The target is a cathepsin F from Rhabditida, identified by orthology to a S. mansoni protein and possibly represented here by one domain.

Target sequence: MTVQERVFIKNYSMLSTNEDIIADWIAANGPATFGMNVTKAMYSYRSGVFSPSKEDCEKHSLGSHALTFIGYGTENGQPFWLVKNSWGSQWGQNGFFKLQRGQNVCGLANTVVGPIIV

Starting antibody Fv, numbered sequentially along each chain: VH: EVQLVESGGGLVQPGGSLRLSCAASGFTLSDVYMHWVRQAPGKGLEWVAGILLIIGQTYYADSVKGRFTISADTSKNTAYLQMNSLRAEDTAVYYCARASLPDTFAMDYWGQGTLVTVSS VL: DIQMTQSPSSLSASVGDRVTITCRASQDIYKTLAWYQQKPGKAPKLLISWASRLQSGVPSRFSGSGSGTDFTLTISSLQPEDFATYYCQQGDINLLTFGQGTKVEIK

Here is the predicted structure of the unmutated complex.
Amino acid sequence: MTVQERVFIKNYSMLSTNEDIIADWIAANGPATFGMNVTKAMYSYRSGVFSPSKEDCEKHSLGSHALTFIGYGTENGQPFWLVKNSWGSQWGQNGFFKLQRGQNVCGLANTVVGPIIV
Amino acid sequence: EVQLVESGGGLVQPGGSLRLSCAASGFTLSDVYMHWVRQAPGKGLEWVAGILLIIGQTYYADSVKGRFTISADTSKNTAYLQMNSLRAEDTAVYYCARASLPDTFAMDYWGQGTLVTVSS
Amino acid sequence: DIQMTQSPSSLSASVGDRVTITCRASQDIYKTLAWYQQKPGKAPKLLISWASRLQSGVPSRFSGSGSGTDFTLTISSLQPEDFATYYCQQGDINLLTFGQGTKVEIK
């Protein structure tokens, strides 16, 4: 089945900047890539829902970084994105982290792209 | 083919312990959420514990916190529920279930369950 | 804790009837809701995730709708094999909770 179900990606489309609509898209279509400003605090992330302040994103930004939304959820009333980072499996939670969802934290919703399926 | 097979249920006295196993096949355990859900005779479903294996994080219902421990051995593709200090109200059929990304909560495959009876 | 309240607790219906089961969350859960079917002596079966996304292999007579606090499972034309108990479930991973169930009996 897997070989016969190969997906042909023709291009990528910019998704909504509304995180609820992004979650609806991911629920239907799978992972999406995004960018966000990296904060100094992100290097020391170990667990929990990463929720940097607007001030940290603006004043302590180390530049924009590309990341992948692989899932979503809610933990104790806090919506989150489950995100795959590219800083190795020793960083964060096995190379992943939970990122605050719904507040456009560090610009995460500004450049979300998903593959176009033919 | 995805399959989940629970084992380790049985009769145990109050205060006793049991370890339930959930052997998985047809998928890699490290890529999913695994949950334990129980159902007392004639009653509804009650979530007990979960583990998000991608990040290794565990979650417990208040009714079992401090008494039950969820774990997994990815080399054996098996999840476990260690149940200590068992009480009569823990009597139930225990199911293991899988939730695949992107959903963290919707359990798309379930085992057939294993009965735990806590009785003097 | 997010409490899930289902209505009705039970119902009887004839083959071909449209059946509607409702689920109310005690607080806003957006679309983090799943529906399950359970037949006697069997494990639950996932019907719907993300409030309205029908699972592969589930008949199209099943549908889900809702967002926020109010959710509905609809069976458009009840079949004899739909005799079962139905559960909704909210998906906050700190404490997943199920509704109390709705037993559907075929007349």

All structures and changes in binding described here are computed, not measured.

VL K31Y+W50I alters two residues that engage target Asp24: VL Lys31 forms a salt bridge with it, while VL Trp50 hydrogen-bonds to it and packs against target Ala23, Ala27 and Tyr72. The predicted consequence for complex formation is a loss, and the starting design remains the incumbent. VL Tyr31 rests on target Asp20, and VL Ile50 retains only Tyr72. Losing the charge pair or the aromatic surface could be responsible, but the two mutations cannot be separated.

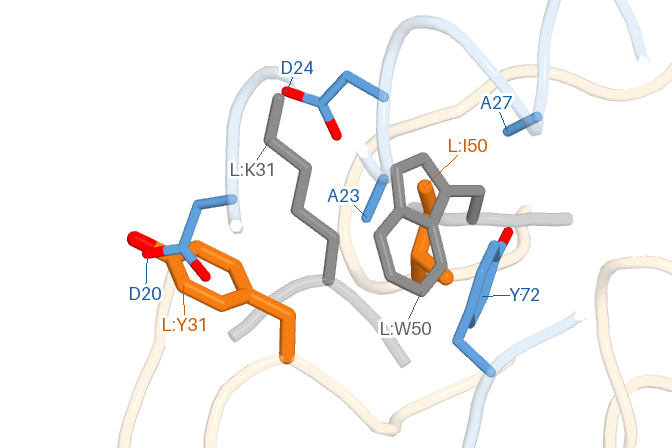
VL K31Y+W50I, with old side chains in gray, new ones in orange and target Asp20, Ala23, Asp24, Ala27 and Tyr72 in blue. Each close-up shows one of several predicted models, with close polar atoms joined by dashes; the text counts only contacts that most of the models share.

VH T104L replaces a CDR-H3 threonine that hydrogen-bonds to the backbone of target Tyr72. The modelled interaction gains strength, and this variant becomes the incumbent. VH Leu104 gives up that bond and packs against target Phe80. Covering an aromatic ring with a larger aliphatic side chain is probably worth more here than the polar contact.

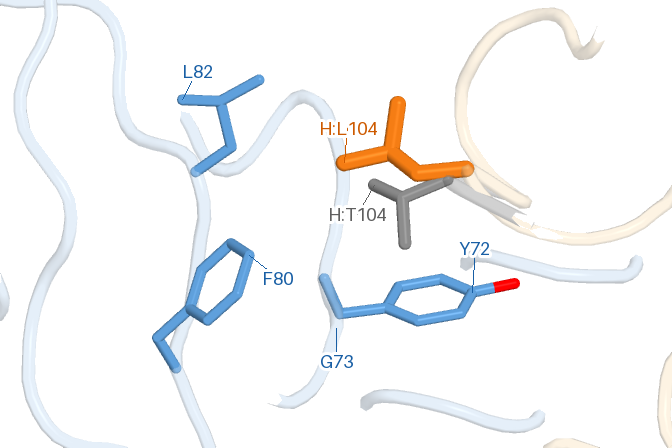
VH T104L with target Tyr72, Gly73, Phe80 and Leu82.

VH Q57L removes a CDR-H2 amide that hydrogen-bonds to target Glu75, Gln93 and Lys98. Versus the incumbent, it is predicted to bind worse and is dropped. VH Leu57 only grazes Gln93 and Lys98. This polar cluster appears to need a hydrogen-bonding partner, which leucine cannot supply.

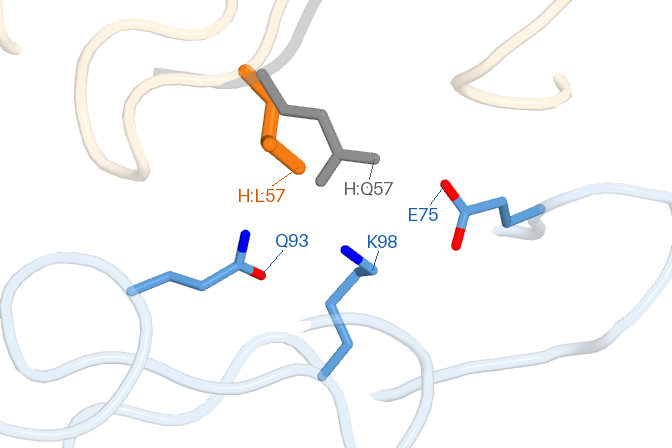
VH Q57L with target Glu75, Gln93 and Lys98.

VH Ile54 packs against target Phe96 and makes a backbone hydrogen bond to target Asn94. Variant VH I54L behaves in the model much like the incumbent and is not retained. Leucine preserves both contacts, suggesting that the site accepts either branching pattern.

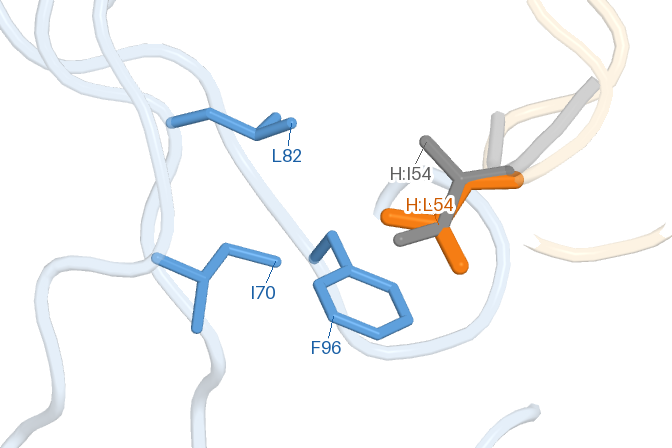
VH I54L with target Ile70, Leu82 and Phe96.

VL Y30G+R53Y changes a CDR-L1 tyrosine that lies against target Asp20 and hydrogen-bonds to Asp24, along with a CDR-L2 arginine resting on target Ala27. The computed effect on complex formation is negligible, and the incumbent stands. VL Gly30 makes no persistent contact, whereas VL Tyr53 hydrogen-bonds to the Asp24 backbone and packs against target Ala27 and Ala28. A gain at one position may offset a loss at the other, or both may matter little.

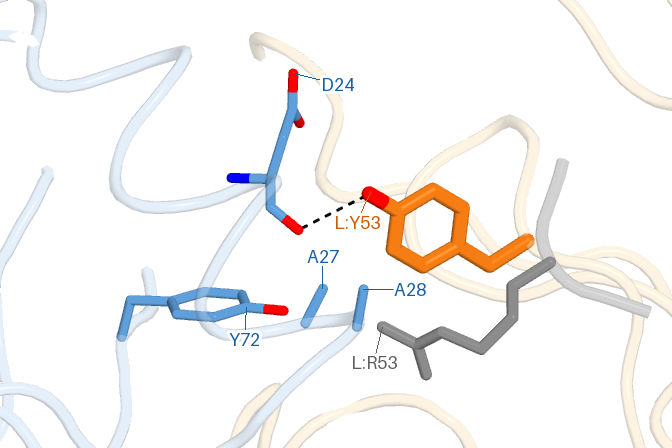
VL R53Y with target Asp24, Ala27, Ala28 and Tyr72.

VL R53V shortens the same arginine, which packs against target Ala27. The predicted interaction keeps about the strength of the incumbent, and the mutation is not adopted. VL Val53 scarcely reaches Ala27, so this packing seems to contribute little.

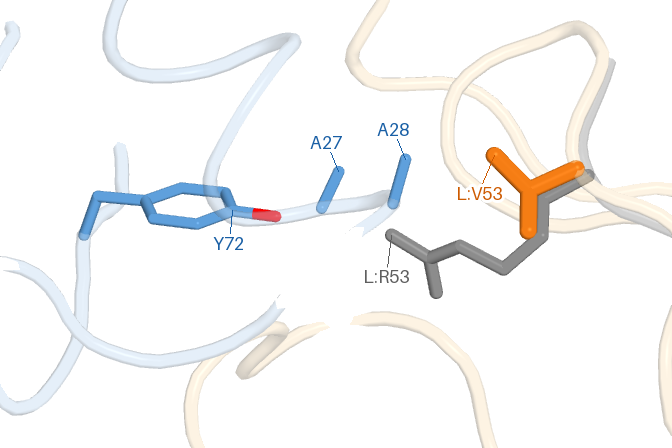
VL R53V with target Ala27, Ala28 and Tyr72.

VH L104I exchanges the leucine lying on target Phe80 for its isomer. It is expected to bind about as well as the incumbent, which keeps leucine. VH Ile104 also packs against Phe80, consistent with a preference for aliphatic bulk rather than one exact shape.

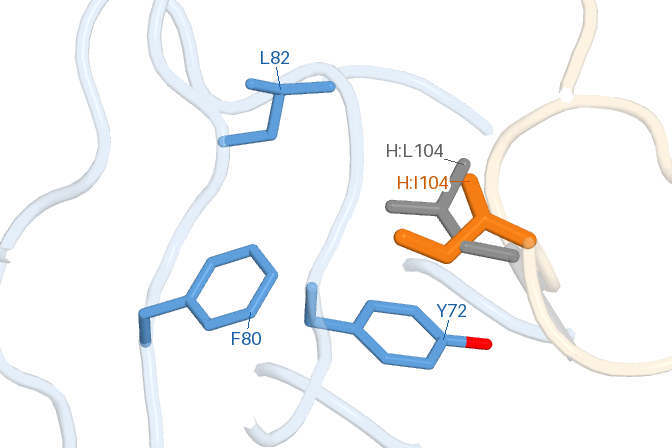
VH L104I with target Tyr72, Phe80 and Leu82.

VL W50Y puts a smaller ring in place of the tryptophan that touches target Ala23, Ala27 and Tyr72 and hydrogen-bonds to Asp24. The variant is modelled as roughly equivalent to the incumbent and is set aside. VL Tyr50 keeps the Tyr72 packing, loses the other contacts and hydrogen-bonds to target Arg101. An aromatic ring against Tyr72 may be sufficient, with the new bond perhaps compensating for what is lost.

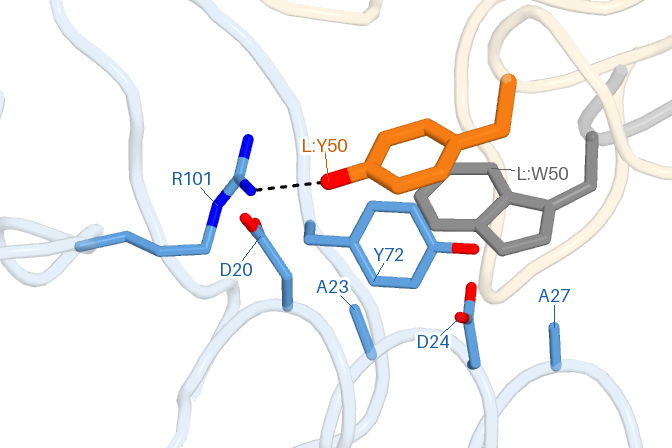
VL W50Y with target Asp20, Ala23, Asp24, Ala27, Tyr72 and Arg101.

VH I55L + VL D92N alters both chains. VH Ile55 packs against target Gln93, while VL Asp92 lies against target Thr74 and Glu75 and hydrogen-bonds to the backbone of Asn76 and Gly77. No real difference in complex formation is predicted, and neither mutation is kept. VH Leu55 extends its packing to target Leu82, Phe96 and Lys98, but VL Asn92 retains only the Thr74 and Gly77 contacts. These changes may cancel, or each may be unimportant.

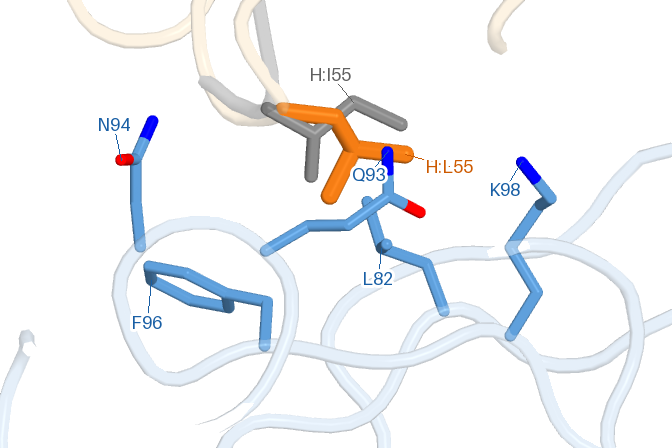
VH I55L with target Leu82, Gln93, Asn94, Phe96 and Lys98.

VH D103G deletes a CDR-H3 side chain that rests on target Tyr72. The computed interaction stays close in strength to that of the incumbent, so aspartate remains. VH Gly103 has only slight contact with Tyr72, implying that the aspartate side chain adds little.

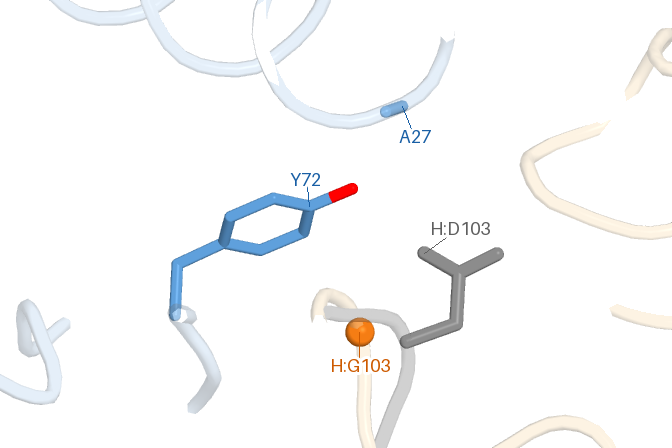
VH D103G with target Ala27 and Tyr72.

VH P102L replaces the neighbouring proline, which packs against target Ile26 and Tyr72. Weaker binding than the incumbent's is predicted, and the variant is discarded. VH Leu102 makes a backbone hydrogen bond to Tyr72, but its packing shifts to target Gly30. The compact proline ring probably fits Ile26 and Tyr72 better, and it may also restrain the loop.

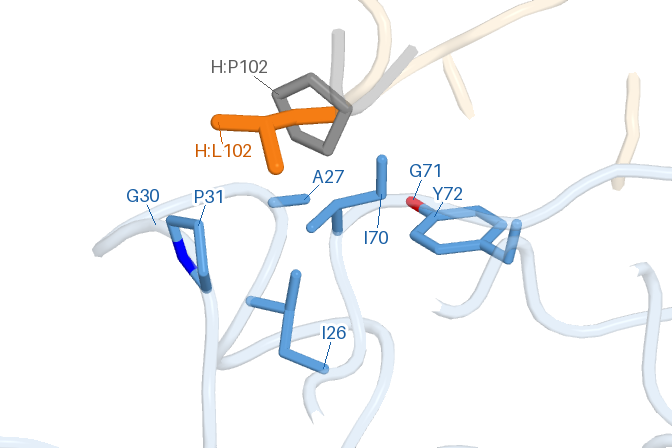
VH P102L with target Ile26, Ala27, Gly30 and Tyr72.

VH I55T + VL R53D changes the isoleucine on target Gln93 and the arginine on target Ala27. The variant behaves in the model as a compromised binder, leaving the incumbent in place. VH Thr55 still packs against Gln93, and VL Asp53 hardly meets Ala27. Valine also lost most of that Ala27 contact without penalty, so these contacts do not explain the result. A negative charge near target Asp24 or reduced hydrophobicity at VH 55 could be the cause.

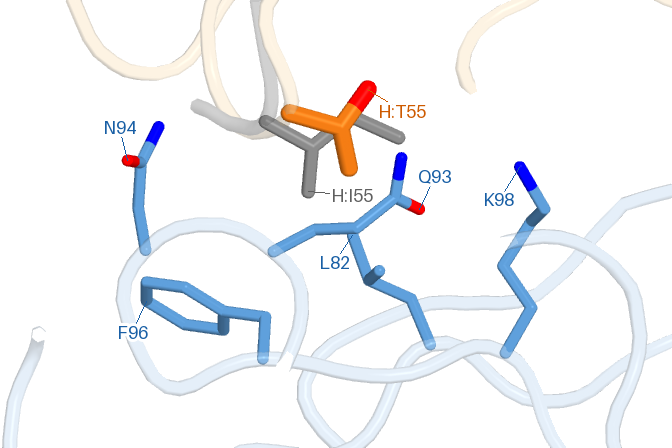
VH I55T with target Leu82, Gln93, Asn94, Phe96 and Lys98.

VH P102I + VL N94P replaces the proline against target Ile26 and Tyr72, together with a CDR-L3 asparagine that packs against and hydrogen-bonds to target Asn76. The predicted consequence for complex formation is a large loss, and the pair is rejected. VH Ile102 contacts target Ile26 and Ala27 and makes a backbone hydrogen bond to Tyr72 but, like leucine, does not pack against it. VL Pro94 largely loses Asn76 and may distort its own loop. Either mutation, or both, could account for the decline.

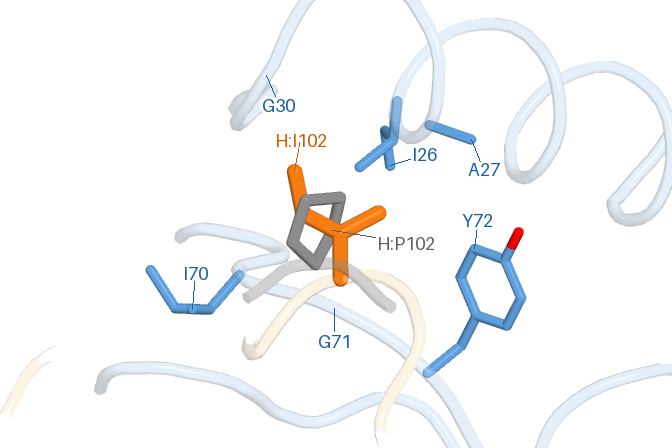
VH P102I with target Ile26, Ala27, Gly30 and Tyr72.

VH I55F enlarges the residue that packs against target Gln93. The modelled interaction is about as strong as the incumbent's, and isoleucine stays. VH Phe55 spreads over target Leu82, Gln93, Phe96, Phe97 and Lys98, while VH Gln57 loses its hydrogen bond to Gln93. The broader packing brings no net benefit, possibly because it disturbs this neighbouring polar contact.

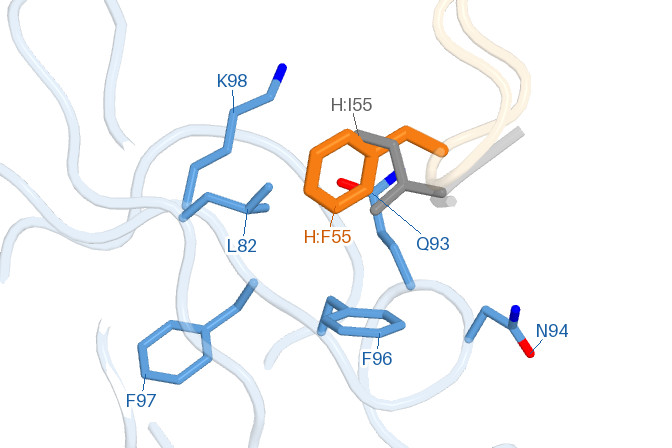
VH I55F with target Leu82, Gln93, Phe96, Phe97 and Lys98.

VH Q57E+F105T changes the glutamine that hydrogen-bonds to target Glu75, Gln93 and Lys98, and a CDR-H3 phenylalanine with no stable target contact. It is predicted to bind better than the incumbent and replaces it. VH Glu57 forms a salt bridge with Lys98 and keeps the Gln93 bond, although it sits near the like charge of Glu75, and VH Tyr59 loses its bond to that residue. VH Thr105 packs against target Gly73, and VH Leu104 now also reaches target Leu82. The salt bridge and closer CDR-H3 packing are both plausible causes, but neither mutation is tested alone.

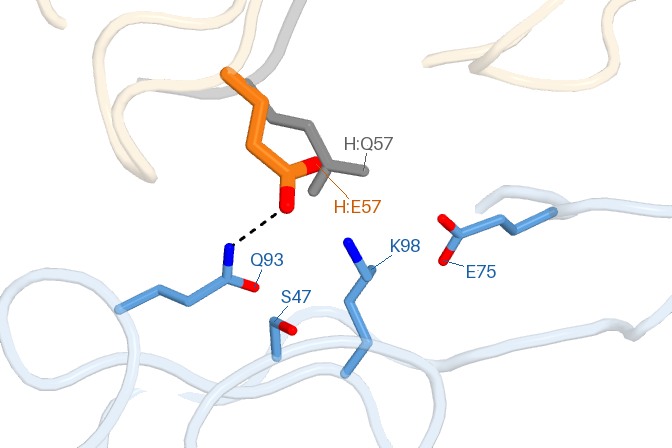
VH Q57E with target Ser47, Glu75, Gln93 and Lys98.

The best design overall carries VH Q57E+T104L+F105T. It is predicted to bind far better than the starting design, and its interface is modelled with confidence.

Final sequence: VH: EVQLVESGGGLVQPGGSLRLSCAASGFTLSDVYMHWVRQAPGKGLEWVAGILLIIGETYYADSVKGRFTISADTSKNTAYLQMNSLRAEDTAVYYCARASLPDLTAMDYWGQGTLVTVSS VL: DIQMTQSPSSLSASVGDRVTITCRASQDIYKTLAWYQQKPGKAPKLLISWASRLQSGVPSRFSGSGSGTDFTLTISSLQPEDFATYYCQQGDINLLTFGQGTKVEIK

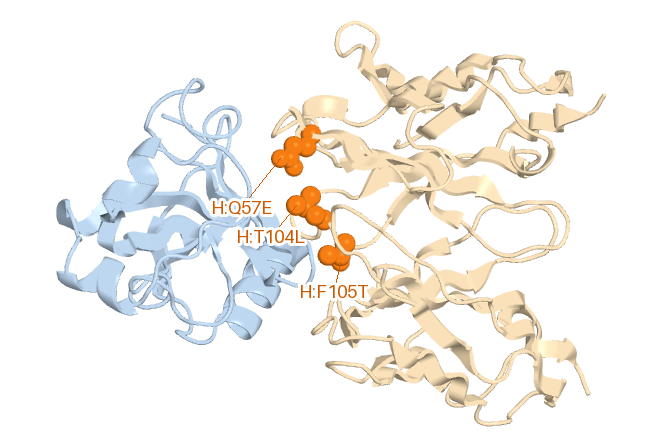
The final complex, with the target in pale blue, the binder in pale orange and side chains that differ from the start as orange spheres.

Against this target, the predictions favor a CDR-H3 that fits closely along the strand containing Tyr72. This means proline at VH 102, against target Ile26 and Tyr72, and leucine or isoleucine at VH 104, against target Phe80. At VH 57 they favor a polar partner for target Gln93 and Lys98, with glutamate preferred over glutamine when accompanied by VH Thr105.

An aliphatic residue at VH 54 suits target Phe96, and an aromatic one at VL 50 suits target Tyr72. In the final model, VL Lys31 and Arg53 form salt bridges with target Asp20 and Asp24, respectively, while VL Asp92, Ile93 and Asn94 hold target Thr74 to Gly77 through packing and hydrogen bonds. Even so, the model tolerates valine at VL 53, as it does glycine at VH 103, and extra bulk at VH 55 earns nothing.

The predictions argue against leucine at VH 57 or VH 102. They also disfavor the pairs VL K31Y+W50I, VH I55T + VL R53D and especially VH P102I + VL N94P, although the share of each mutation in those losses is unresolved.